Reading a nanobody interface, one mutation at a time

A leucine, the middle one of three in a row, sits where a loop runs into a strand and offers a partner both a greasy side chain and a backbone to pair with. It belongs to our target, a DUF6894 domain-containing protein from Rhizobium.

Target sequence: MPRFYFNVVSDTGTVVDPDGSELATIEDARREAVQDARALMSQAILSGKDISARKIYICDEQGSLLLIVPFADTIRSAD

Starting nanobody: QVQLVESGGGLVQPGRSLRLSCAASGYAIRYMAMAWYRQAPGKQRELVASINPLDITKYADSVKGRFTISRDNGKNTVYLQMNSLKPEDTAVYYCNVLSGSYWGQGTQVTVSS

This is the structural model for those sequences.
Amino acid sequence: MPRFYFNVVSDTGTVVDPDGSELATIEDARREAVQDARALMSQAILSGKDISARKIYICDEQGSLLLIVPFADTIRSAD
Amino acid sequence: QVQLVESGGGLVQPGRSLRLSCAASGYAIRYMAMAWYRQAPGKQRELVASINPLDITKYADSVKGRFTISRDNGKNTVYLQMNSLKPEDTAVYYCNVLSGSYWGQGTQVTVSS
């Protein structure tokens, strides 16, 4: 199965995913990135921080950028 | 799911031009690495051109200088401008997310006298 790397990009730098995840498709990788973004935002909110300006860059084993998942796009306004 | 619809194929004479379109829905193409592939009868599918979210493009050697990949993020559409067409460009052309698993019907391009 392909391996995808989920790097978290912010204004201050990039947290690199050193291990990656074996997933069958890029669509599976997108779904995982959505859950990761939501989890990170949930923890940040508990600390009083808004990190919704961050993005996940999904890359292949060669480092090629395949997909960007903005944190802000993983949630919707309730009102 | 990203849904992709290719169009713009046809029968043309050598030396002429065609523009292929790939209309996407379900996700914004500005966040996706997109590619055009082609498959001629009896051959393996090959990557023709790609464009990533940072607008970095790559081309197969056989099409460099003749083909241009582009996108219009407002229309959520990827294009392949094919100039100076040759008989060896005859194939079914597919658009896809780079490393994507879904393959549509494609659009037939035939270059013949």

Every structure and binding verdict here is computed, and none has been checked by experiment. Numbering runs sequentially along each chain, not by an antibody scheme.

That leucine is the target's Leu66. The binder's CDR1 lies along its strand, with Ala33 making a backbone hydrogen bond to Leu66 and Tyr31 another to Ile68. CDR2 covers the target's Leu65, while CDR3 reaches Leu66 and Thr25. We compare each design with the reference, the best so far, beginning with the starting nanobody.

Problem: Is Y31S with S101T predicted to bind more strongly, more weakly or about the same?

Solution: About the same. Ser31 loses the tyrosine's packing on the target's Ile68 and Pro70 but keeps the backbone bond. In CDR3, Thr101 lets go of the target's Thr25. Neither lost contact seems essential.

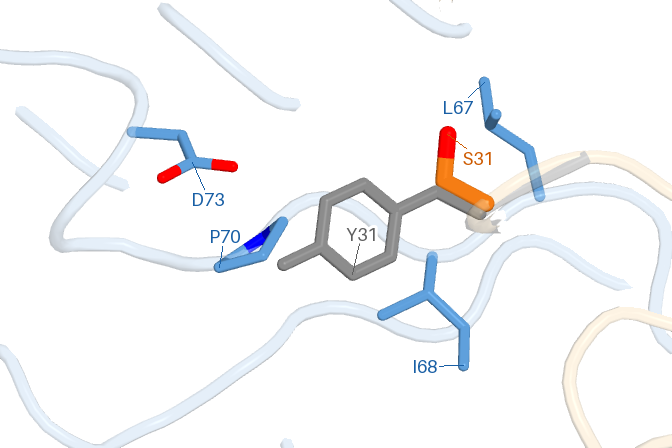
Y31S near the target's Ile68 and Pro70, with the old side chain gray, the new one orange and target residues blue. Dashes in these pictures mark polar contacts in a single prediction; the text goes by what most predictions agree on, which may be fewer bonds.

Problem: Should we prioritize A33L with N52H?

Solution: No, predicted binding falls sharply. Ala33 sat against the target's Leu66, and Asn52 in CDR2 only grazed Leu65; now no reliable pose emerges. Leucine may crowd the paired backbones, but we cannot separate the two mutations.

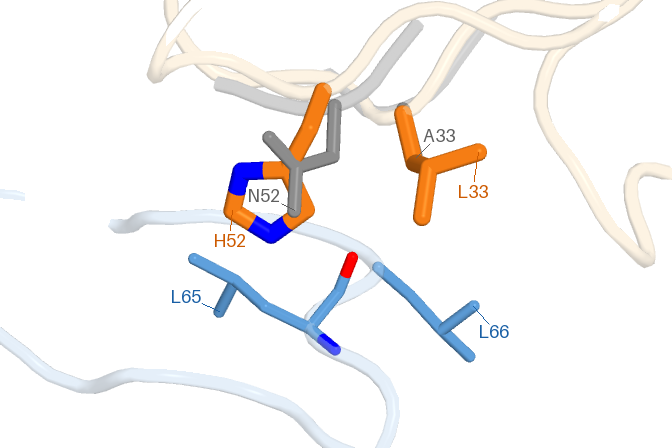
A33L and N52H laid onto the reference pose, with the target's Leu65 and Leu66.

Problem: Does Y31R with L54I reduce predicted affinity?

Solution: Yes, greatly, and the binder cannot be placed with confidence. Arginine brings a charge where tyrosine covered the target's nonpolar Ile68 and Pro70, and isoleucine reshapes the side chain that met Leu65. Either could be responsible.

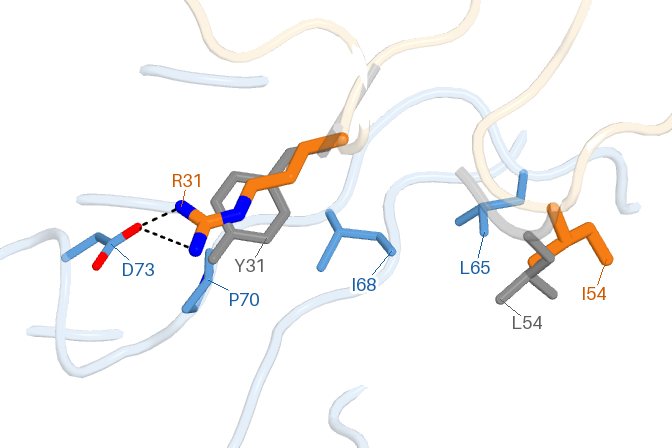
Y31R and L54I with the target's Leu65, Ile68, Pro70 and Asp73.

Problem: Where does P53A belong: stronger, weaker or unchanged?

Solution: Weaker, by prediction. The binder's Pro53 rested on the target's Leu65 and Ile68, and with alanine the pose is uncertain. Proline probably supplies both a snug nonpolar ring and stiffness for CDR2.

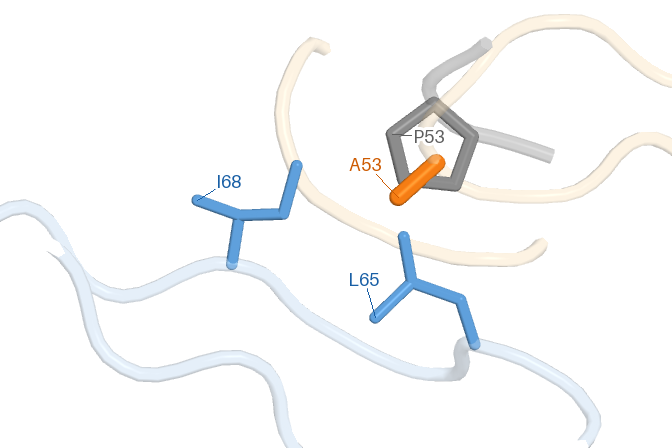
P53A beside the target's Leu65 and Ile68.

Problem: Is P53F worth making?

Solution: No, expected binding drops steeply, with no dependable pose. A larger hydrophobe does not replace proline against the target's Leu65 and Ile68, so shape seems to matter more than greasiness.

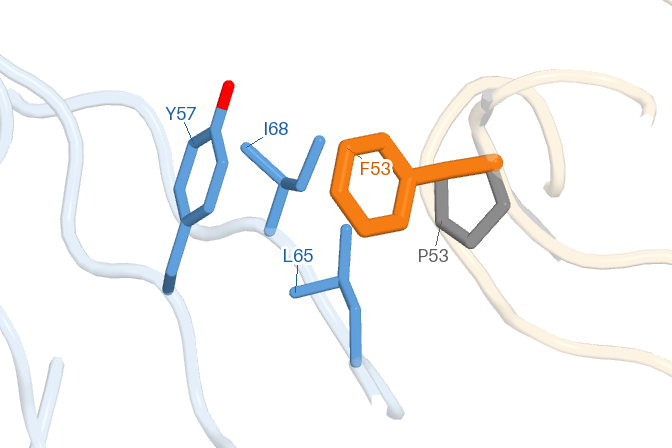
P53F laid onto the reference pose, with the target's Tyr57, Leu65 and Ile68.

Problem: Does Y31F with P53F lower affinity?

Solution: Yes, the predicted loss is large. Both original residues touched the target's Ile68, and the new pair finds no convincing placement. P53F alone does as much harm, so we learn little about Phe31.

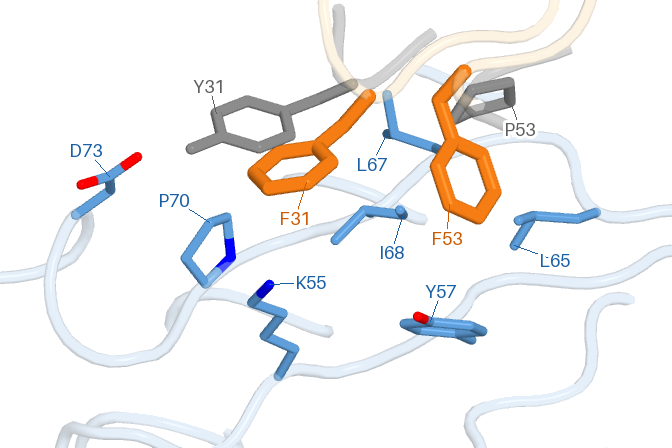
Y31F and P53F laid onto the reference pose, with the target's Leu65, Ile68 and Pro70.

Problem: Which of our three bins takes Y31A?

Solution: No predicted change. Alanine gives up the ring's contacts with the target's Ile68 and Pro70, yet the backbone bond to Ile68 survives. This single mutation shows that the ring is dispensable in the model.

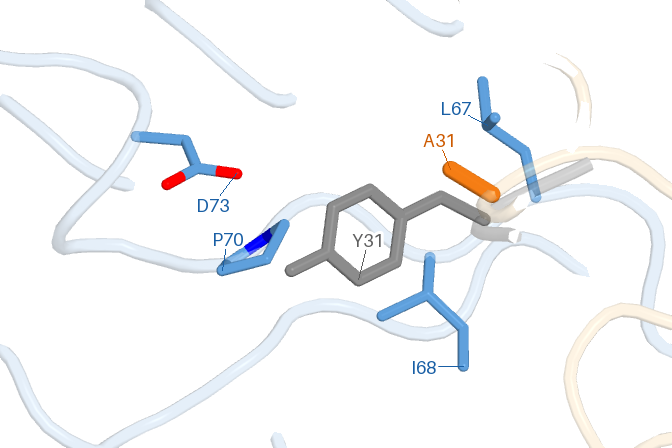
Y31A near the target's Ile68 and Pro70.

Problem: Does Y31I deserve priority?

Solution: No, modelled binding falls. Isoleucine might seem suited to the target's Ile68 and Pro70, but the pose becomes doubtful. Its branch close to the backbone could disturb the pairing, though that is a guess.

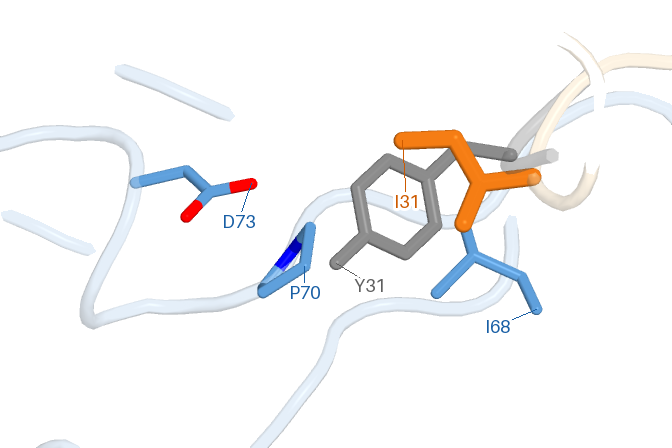
Y31I with the target's Ile68, Pro70 and Asp73.

Problem: Does A33W cost affinity?

Solution: Yes, heavily, in the prediction, and no trustworthy pose remains. Alanine's methyl group fitted against the target's Leu66 right beside a backbone bond. As with leucine earlier, bulk here probably holds the chains apart.

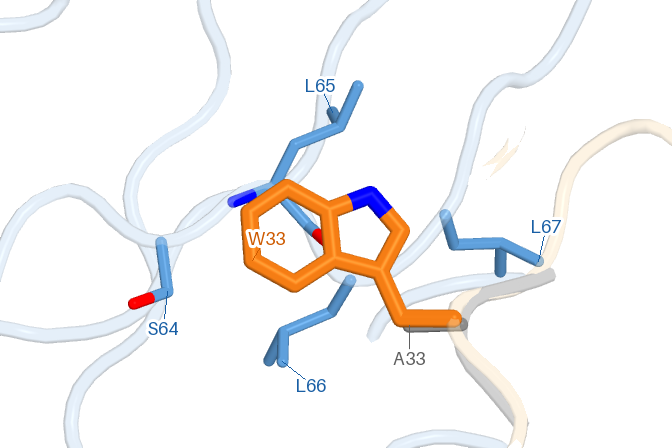
A33W laid onto the reference pose, with the target's Leu65, Leu66 and Leu67.

Problem: Is Y31M with S101H stronger, weaker or unchanged?

Solution: Essentially unchanged, as computed. Flexible Met31 preserves the backbone bond and the packing on the target's Ile68 and Pro70. His101 trades the target's Thr25 for a glancing contact with Ala24.

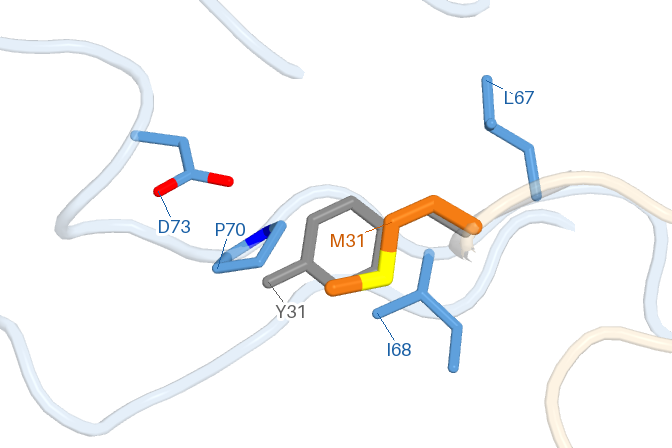
Y31M near the target's Ile68 and Pro70.

Problem: Should we prioritize Y27H?

Solution: Yes, predicted binding rises. In CDR1, Tyr27 lay on the target's Leu67 and hydrogen-bonded to the Ile68 backbone. His27 instead bonds to Arg30 on the target's helix, and the smaller polar ring may suit this charged border better. Y27H joins the reference.

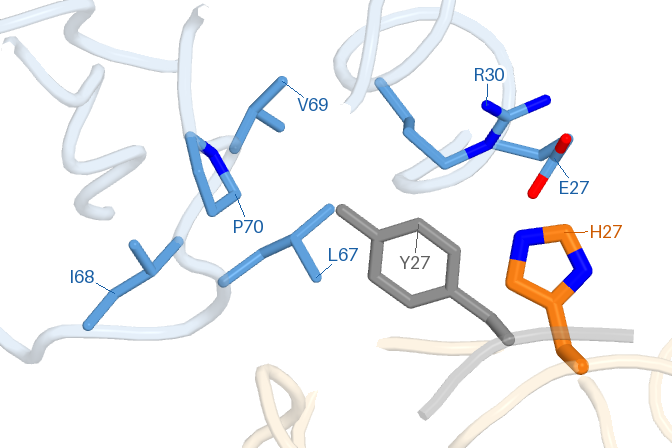
Y27H with the target's Arg30, Leu67 and Ile68.

Problem: Does L54G reduce affinity?

Solution: No, the prediction stays level. Glycine loses leucine's contact with the target's Leu65, but other contacts appear and may compensate. The binder's Asn52 bonds to the Leu65 backbone, Val97 meets the target's Ile26, and Ser99 pairs backbones with Ile26. We keep Leu54.

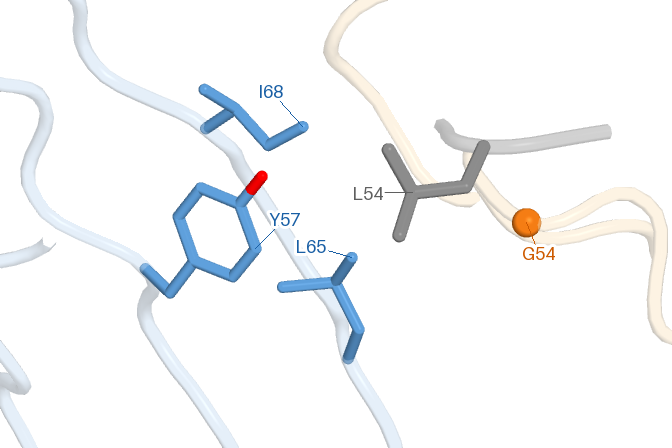
L54G near the target's Tyr57, Leu65 and Ile68.

Problem: With His27 in place, how should we sort P53F?

Solution: As a far weaker predicted binder. Proline's fit on the target's Leu65 and Ile68 again gives way to an unsettled pose, so the CDR1 mutation does not rescue it.

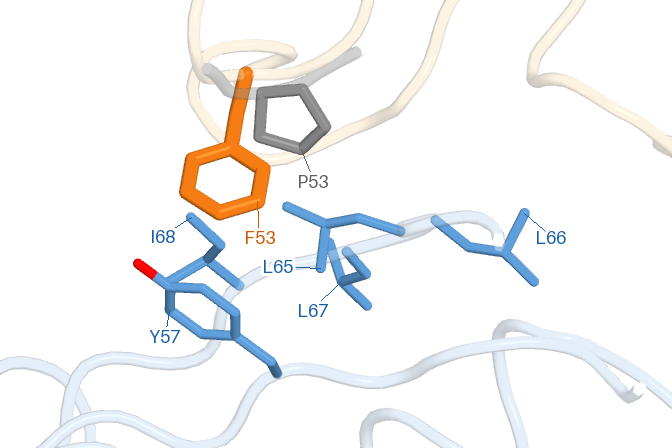
P53F laid onto the His27 reference pose, with the target's Tyr57, Leu65 and Ile68.

Problem: Should Y31F alone go on our shortlist?

Solution: No, computed binding declines. Phenylalanine lacks only the hydroxyl, and keeps both the backbone bond and the packing on the target's Ile68 and Pro70. The contacts do not explain the loss.

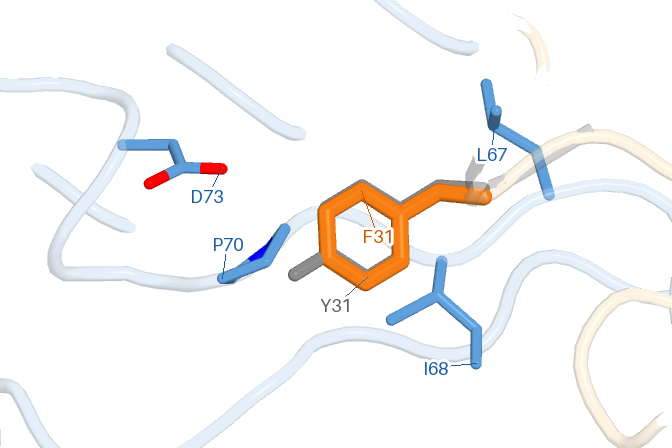
Y31F beside the target's Ile68 and Pro70.

Problem: Does Y31L weaken binding?

Solution: Yes, the model says it does. Leucine also retains tyrosine's contacts with the target's Ile68 and Pro70, so the cause is again unclear. Covering this patch evidently guarantees nothing.

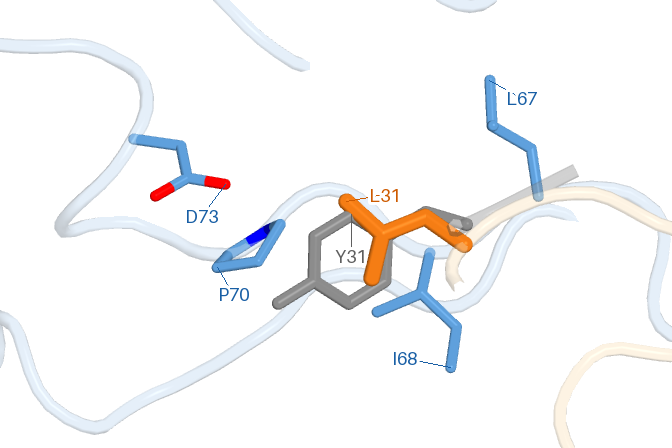
Y31L beside the target's Ile68 and Pro70.

Problem: Stronger, weaker or the same for Y31W with L54V?

Solution: The same, by prediction. Trp31 keeps tyrosine's contacts and also reaches the target's Lys55, while Val54 still touches Leu65. The wider footprint brings no net gain.

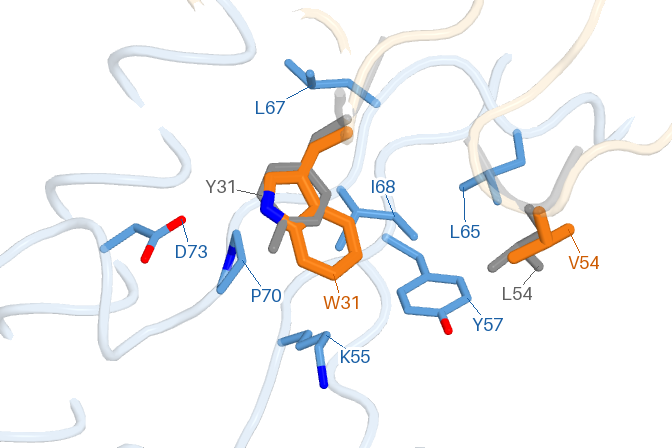
Y31W and L54V with the target's Lys55, Leu65, Ile68 and Pro70.

Problem: Is M32Y one to prioritize?

Solution: Yes, predicted binding rises markedly. Position 32 lies between the binder's two backbone-bonding residues, and both methionine and tyrosine rest on the target's Leu67. With the partner unchanged, we can only infer that a broad, rigid ring covers it better than a flexible chain. M32Y enters the reference.

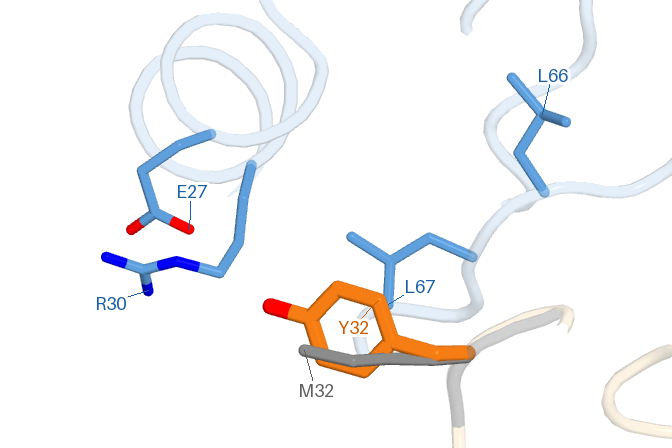
M32Y with the target's Glu27, Arg30, Leu66 and Leu67.

Problem: Does N52D with S99Y reduce affinity?

Solution: No, it raises predicted affinity. Asp52, like asparagine, only brushes the target's Leu65. In CDR3, Ser99 touched just Leu66, whereas Tyr99 nestles against the target's Pro2, Phe4, Ile26, Asp60 and Leu66, hydrogen-bonds to Asp60 and pairs backbones with Ile26. The binder's Lys58 also gains a bond to the target's Ser64, and Ser101 gains bonds to Glu27. Tyrosine suits a nonpolar pocket with a polar rim, but neither mutation is tested alone. Both are kept.

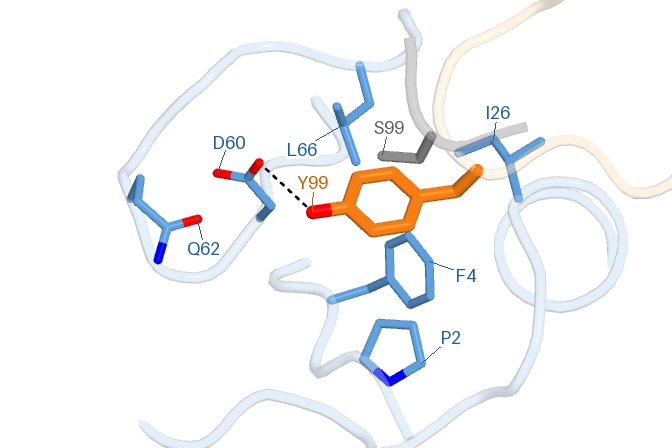
S99Y with the target's Pro2, Phe4, Ile26, Asp60 and Leu66.

The best design therefore carries Y27H, M32Y, N52D and S99Y. Its modelled interface is confident, and it is predicted to bind far better than the start.

Final sequence: QVQLVESGGGLVQPGRSLRLSCAASGHAIRYYAMAWYRQAPGKQRELVASIDPLDITKYADSVKGRFTISRDNGKNTVYLQMNSLKPEDTAVYYCNVLYGSYWGQGTQVTVSS

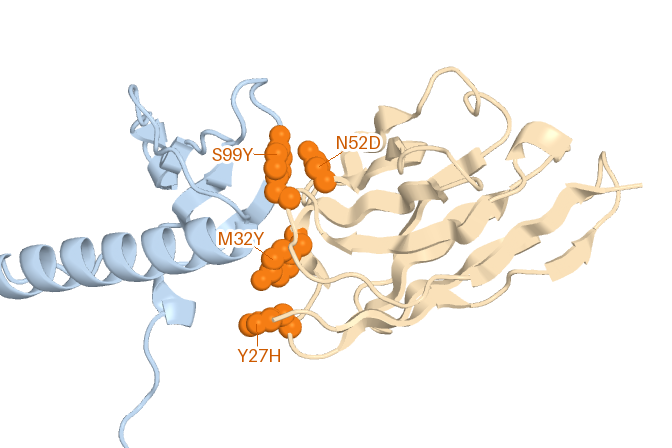
The final complex, with the target pale blue, the binder pale orange and side chains that differ from the start as orange spheres.

What does this target want? The predictions favor backbone pairing from binder positions 31 and 33 to the target's Ile68 and Leu66, with little alanine at 33 and tyrosine at 32 over Leu67. They favor proline at 53 against Leu65 and Ile68, and, alongside Asp52, tyrosine at 99 in the pocket by Phe4, Ile26 and Asp60. Leu98 adds cover on the target's Leu66, with polar bonds from Lys58 and Ser101 around the edge. Histidine is preferred to tyrosine at 27, although its bond to the target's Arg30 is not among the final contacts.

Binder positions 54 and 101 tolerate some variation, and 31 accepts several side chains without gain. The predictions argue against bulk at 33, replacing Pro53, and isoleucine, leucine or phenylalanine at 31, as well as arginine there paired with Ile54.